Student: The target is a RelE/StbE family addiction module toxin from Parabacteroides.

Target sequence: MVEIAYRLIWSRPAQKELKAIALYYKKEVSLRVAQSIIEAIQAEARRLIHMPFIGQIEPSLADDPHEYRYLISGHYKIVYHIKKDKIRINNIFDCRQDPDKLKHAIR

Starting nanobody, numbered sequentially along its chain: QLQLQESGPGLVKPSETLSLTCTVSGGSIDDVSYLQSWIRQPPGKGLEWIGHIRFLGIIKYNPSLKNRVTISVDTSKNQFSLKLSSVTAADTAVYYCARAAYYTGKIDSRGQGTLVTVSS

Folding the sequences together gives this model.
Amino acid sequence: MVEIAYRLIWSRPAQKELKAIALYYKKEVSLRVAQSIIEAIQAEARRLIHMPFIGQIEPSLADDPHEYRYLISGHYKIVYHIKKDKIRINNIFDCRQDPDKLKHAIR
Amino acid sequence: QLQLQESGPGLVKPSETLSLTCTVSGGSIDDVSYLQSWIRQPPGKGLEWIGHIRFLGIIKYNPSLKNRVTISVDTSKNQFSLKLSSVTAADTAVYYCARAAYYTGKIDSRGQGTLVTVSS
């Protein structure tokens, strides 16, 4: 019996980005596809509650005091960091975006 | 502090539709970390999950009720609602709205409950 009970918190920017992804697919494809994509992103993030360190180190943020990590869901990069018992989802980006956009968007 | 308050008629005639609204204050109902739930407790019985709705209108219902239940959300009013059609005396219960953590499923906050009696 070992597990720390991590709390998973979505930053305001990450919530906005997730909602923008949802709106895009709802408008351009269908509500059903938008729901499927959002569920996949949230399911990937949910894995962190039990395996907080499975994300790769984010190289574009290596000089930040926080140790940022990421997971991939489809085309989306889920950027997060861990502090004590909290996992903070900082941003959701398209994997093909310029890494400098992430550096300027991170909070 | 997050608070949930049920509102709606306490008396509903058989075969009609039970309709309740939950008003949430101190937190947003479109927060991606939470789901909004309806539960009920018939007299002398345990709690029964009715269903929940979360971000983007993603809904799940108790299979025993799914043909009669509709849950909806109005984000502009920070409210979510329950409609249960074709009610009978078996639907008499205290109805609660609740907020649960999406990632654990555990209830985070619950309203005080409202008694709905199905009676002619």

Tutor: Every structure and binding effect we discuss is a computational prediction, not a measurement.

Student: Would I58D hurt the binder's grip on the target?

Tutor: Yes, it is predicted to weaken binding greatly. I58, in the binder's CDR2, rests against target Q35 and E39. Aspartate plausibly repels E39 while offering less packing surface, and no reliable complex emerges.

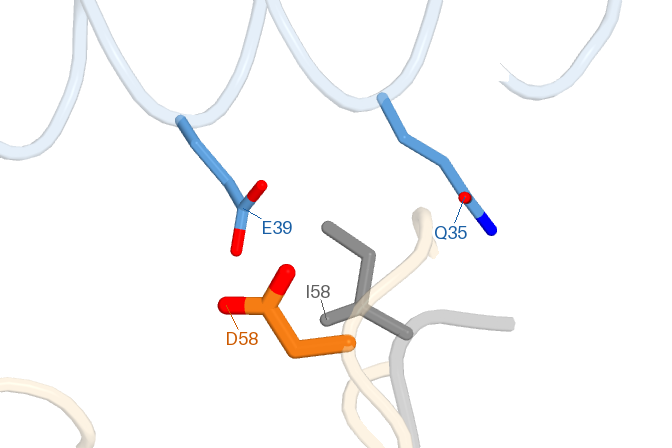
I58D on the earlier pose, with the old side chain gray, the new one orange, and target Q35 and E39 blue. Here and below, any dashes link polar atoms that lie close in one sampled model; the text goes by what most predictions agree on, which may be fewer bonds.

Student: Is V32N bad news for binding?

Tutor: Yes, predicted binding suffers badly. V32 in CDR1 nestles against target W10, Q15 and L18, with a backbone hydrogen bond to Q42. The variant cannot be placed confidently, perhaps because polar asparagine suits that largely greasy patch poorly.

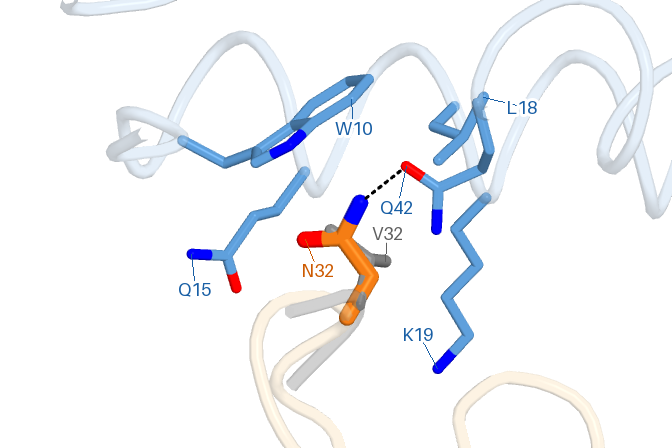
V32N beside target W10, Q15 and L18.

Student: Does Y103I hurt or help?

Tutor: It hurts predicted binding severely. Y103 in CDR3 lies against target L8, W10, R46 and I49, hydrogen bonding to W10 and, through backbone, to R46. Isoleucine lacks both ring and hydroxyl, which may explain why no dependable pose remains.

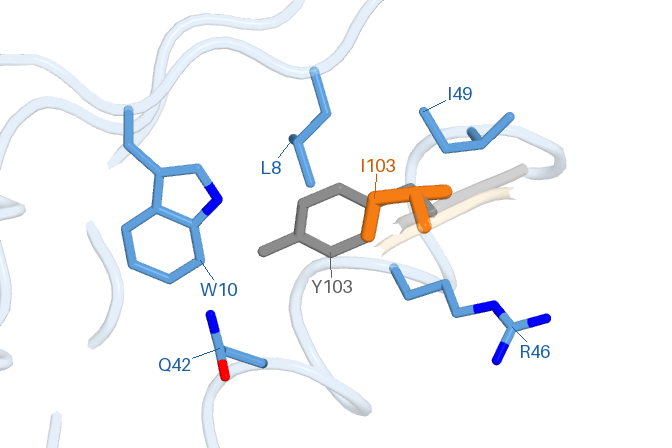
Y103I among target L8, W10, R46 and I49.

Student: Would I58L loosen the grip?

Tutor: No, predicted binding improves, making this the reference, the design to beat. Leucine keeps target Q35 and trades E39 for L31, arguably a better hydrophobic partner. Binder Y103 also picks up target Q42, although binder F55 and L56 shed some contacts.

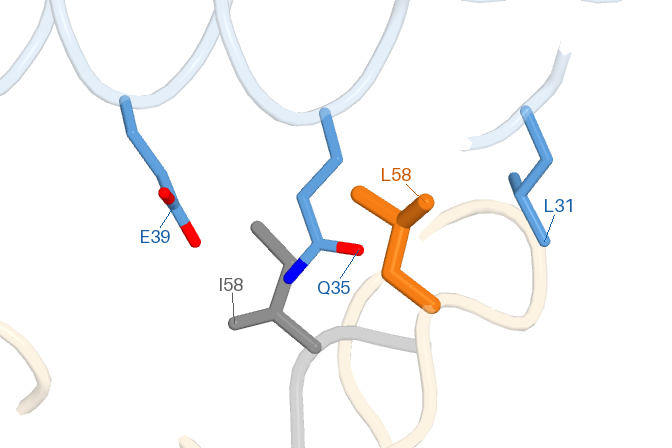
I58L near target L31, Q35 and E39.

Student: Are D30T, D31H and S33D together bad news?

Tutor: Yes, computed binding falls sharply. In CDR1, T30 hydrogen bonds to target K19 but forfeits D30's salt bridge. H31 engages target Q15, while D33 only grazes L8 and W10. The missing charge pair may matter, but this round cannot separate the mutations.

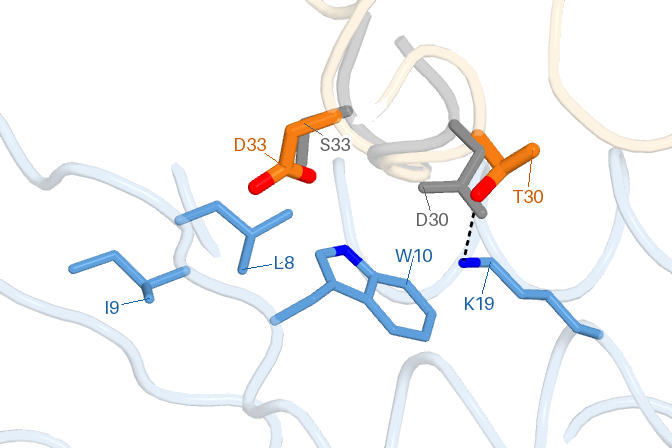
D30T and S33D with target L8, W10 and K19.

Student: Say whether L56A hurts or helps.

Tutor: It helps predicted binding and joins the reference. This CDR2 leucine touches target A22, whereas alanine meets L23 and makes a backbone hydrogen bond to K26. The smaller residue may let the loop resettle: binder L58 reaches target I38, binder I59 bonds to target Q35, and binder K60 forms a salt bridge with target E39.

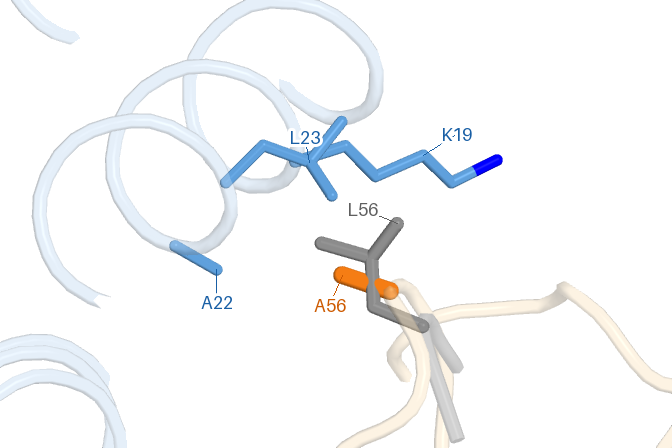
L56A beside target K19, A22 and L23.

Student: Would I59G weaken the hold?

Tutor: Yes, the modelled hold is far weaker, with no trustworthy pose. I59 in CDR2 makes a backbone hydrogen bond to target Q35. Glycine could too, so that contact alone doesn't explain the loss; extra flexibility might.

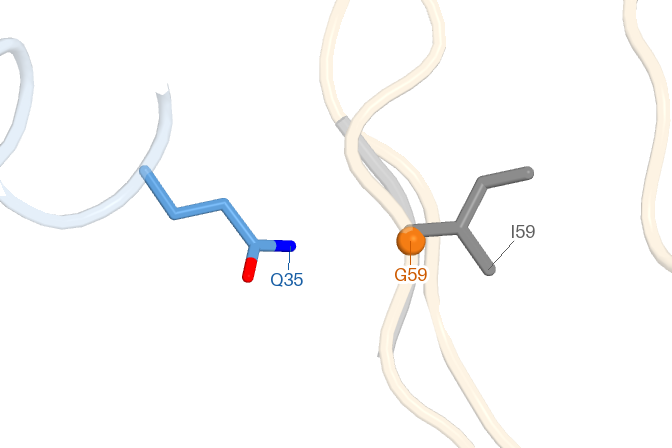
I59G on the earlier pose, near target Q35.

Student: Is combining R54K, F55M and L58I bad news?

Tutor: Yes, predicted binding suffers heavily. In the reference's CDR2, R54 hydrogen bonds to target Q42, F55 covers target L18, K19 and I38, and L58 meets target Q35 and I38. The variant's placement is uncertain. Charge and hydrophobic character are broadly preserved, so shape probably matters, though no single mutation can be blamed.

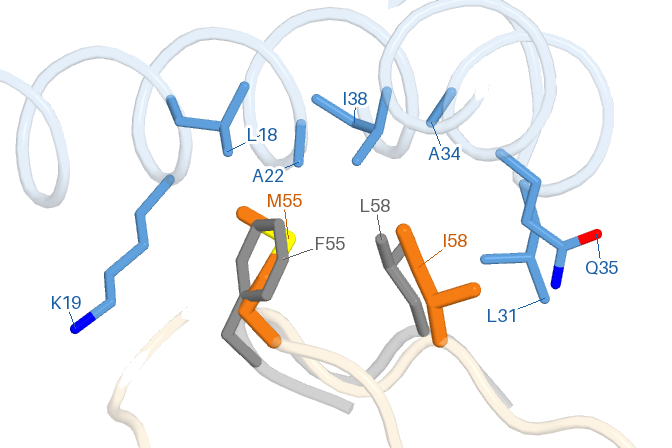
F55M and L58I facing target L18, K19, Q35 and I38.

Student: Does A56K help or hurt?

Tutor: It hurts greatly in the prediction. Binder A56 sits by target L23 and K26, where a long, positive lysine might crowd the site or repel K26. Without a credible pose, that remains conjecture.

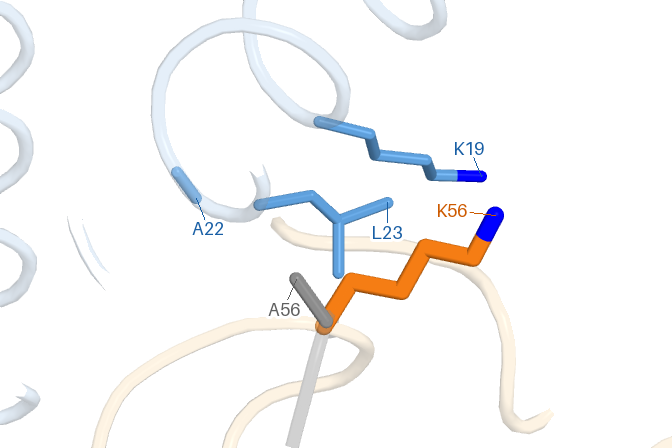
A56K on the earlier pose, beside target K19, A22 and L23.

Student: Would V32H, A56F and L58S together hurt the grip?

Tutor: Yes, expected binding is much weaker, and no convincing complex forms. Bulkier rings replace V32, by target W10 and L18, and A56, by target L23. Serine replaces the leucine against target Q35 and I38. Crowding and lost packing could each contribute.

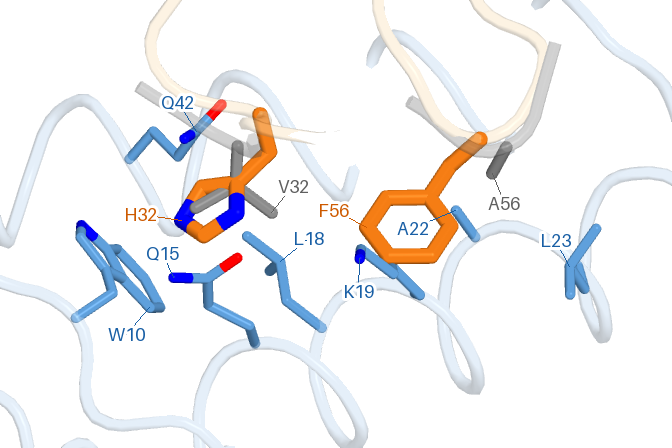
V32H and A56F on the earlier pose, with target W10, L18, A22 and L23.

Student: Do S33N, Y102T and Y103N spell trouble?

Tutor: Yes, predicted binding drops. In CDR3, T102 loses the tyrosine's contact with target Q42, and N103 retains only target R46 from a broad footprint. N33, like the serine, just brushes target W10. Losing the aromatic rings is a likely cause, though not an isolated one.

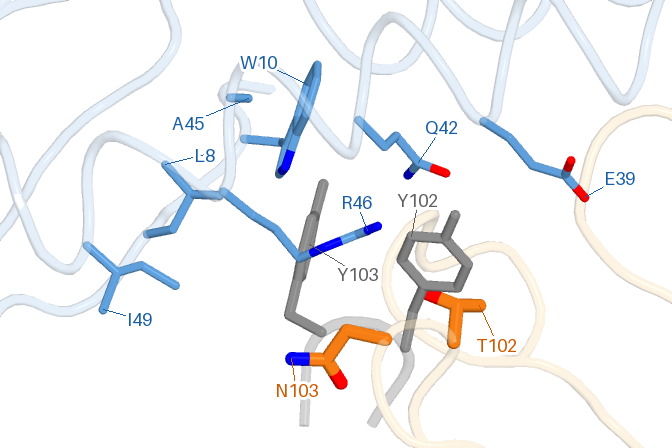
Y102T and Y103N near target L8, W10, Q42 and R46.

Student: Say whether D30Y hurts or helps.

Tutor: It hurts computed binding badly. Binder D30 holds target K19 through a salt bridge and a backbone hydrogen bond. Tyrosine instead meets target L31 in a shifted pose, and binder V32 leaves target W10 and Q15. Binder D31 takes over the salt bridge, apparently without compensating.

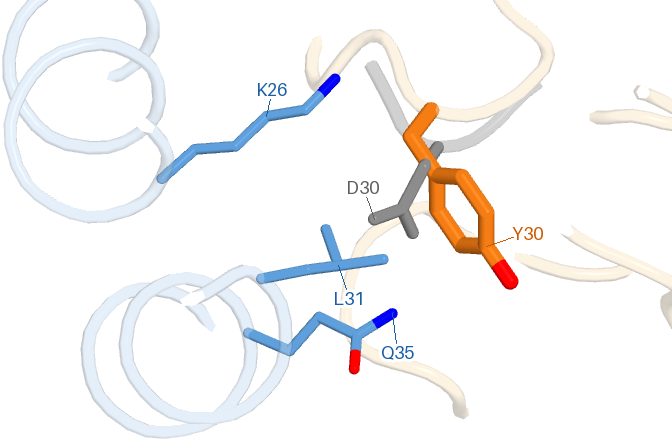
D30Y near target K26, L31 and Q35, with the old binder laid onto the new pose.

Student: Would D30M weaken binding?

Tutor: Yes, a large loss is predicted. The binder shifts again, with M30 against target K26, and V32 loses target W10, Q15 and L18. Both rounds suggest that pairing D30 with target K19 keeps CDR1 aligned.

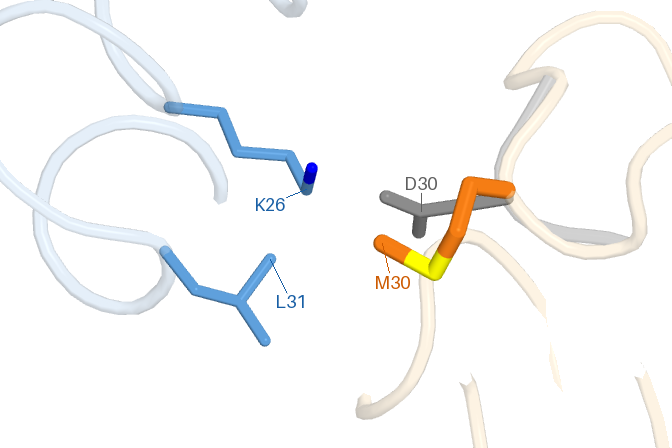
D30M near target K26 and L31, with the old binder laid onto the new pose.

Student: Are S33N, R54Y and A56L together bad news?

Tutor: No, good news: predicted binding rises, and this becomes the reference. N33 now lies against target I9 and W10, hydrogen bonding to W10's backbone. Y54 preserves the hydrogen bond to target Q42. L56 trades alanine's contacts for target A22, L31, A34, Q35 and I38. Since alanine beats leucine earlier, the preferred size probably depends on neighboring residues, and no mutation earns the credit alone.

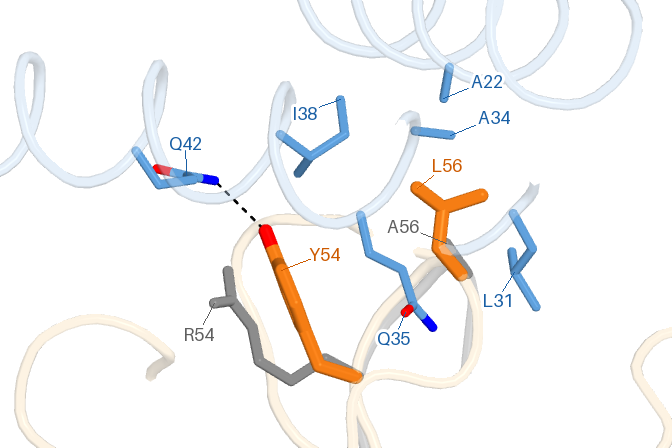
A56L and R54Y near target A22, L31, I38 and Q42, with the old binder laid onto the new pose.

Student: Does Y103E hurt or help?

Tutor: It hurts modelled binding severely. Glutamate touches only target I49, giving up L8, W10, Q42 and R46, and binder L56 loses contacts too. No salt bridge to target R46 appears, suggesting that charge cannot substitute for the ring.

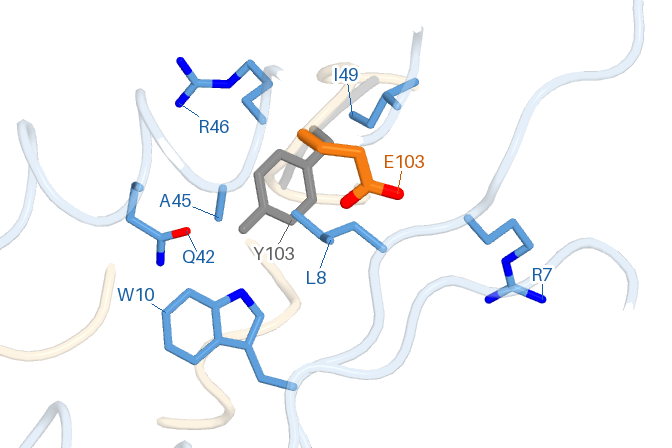
Y103E among target L8, W10, Q42, R46 and I49.

Student: Would V32Q hurt the grip?

Tutor: Yes, it is expected to weaken binding. Glutamine hydrogen bonds to target Q15 but loses valine's packing against W10 and L18, while binder D30 loses its backbone bond to target K19. As with asparagine, polarity seems a poor exchange for hydrophobic fit.

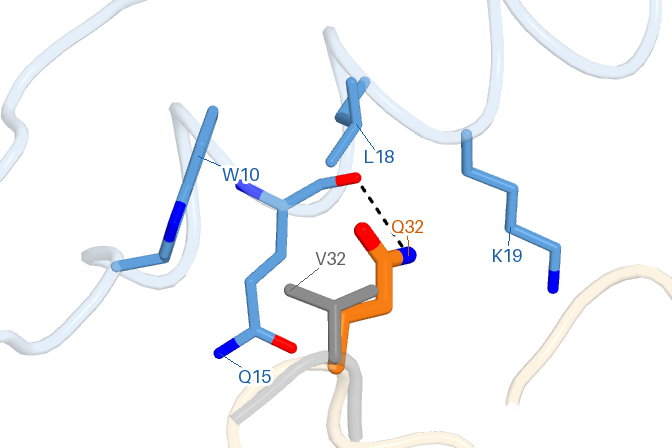
V32Q beside target W10, Q15, L18 and K19.

Student: Which design ranks highest overall?

Tutor: The one carrying S33N, R54Y and I58L, with position 56 back at leucine. It is predicted to bind far better than the start, with a confidently modelled interface.

Its sequence: QLQLQESGPGLVKPSETLSLTCTVSGGSIDDVNYLQSWIRQPPGKGLEWIGHIYFLGLIKYNPSLKNRVTISVDTSKNQFSLKLSSVTAADTAVYYCARAAYYTGKIDSRGQGTLVTVSS

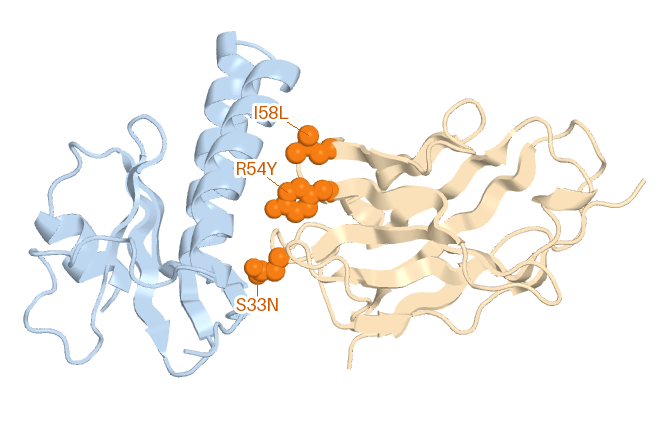
The whole final complex, with the target pale blue, the binder pale orange, and side chains that differ from the start as orange spheres.

Student: What does this target want from a binder?

Tutor: In CDR1, the predictions favor aspartate at 30 to pair with target K19, and compact, hydrophobic valine at 32 against target W10 and L18. In CDR3, they favor tyrosine at 103, spanning target L8, R46 and I49 and hydrogen bonding to W10 and Q42, with binder Y102 alongside.

In CDR2, they favor hydrophobic F55, L56 and L58 against the target's helices around A22, Q35 and I38, although alanine at 56 wins in one setting. Binder N33 and Y54 supply hydrogen bonds, but are supported only jointly with L56.

The predictions argue against bulky uncharged residues at 30, polar amides at 32, lysine at 56, aspartate at 58, glycine at 59, and giving up the ring at 103.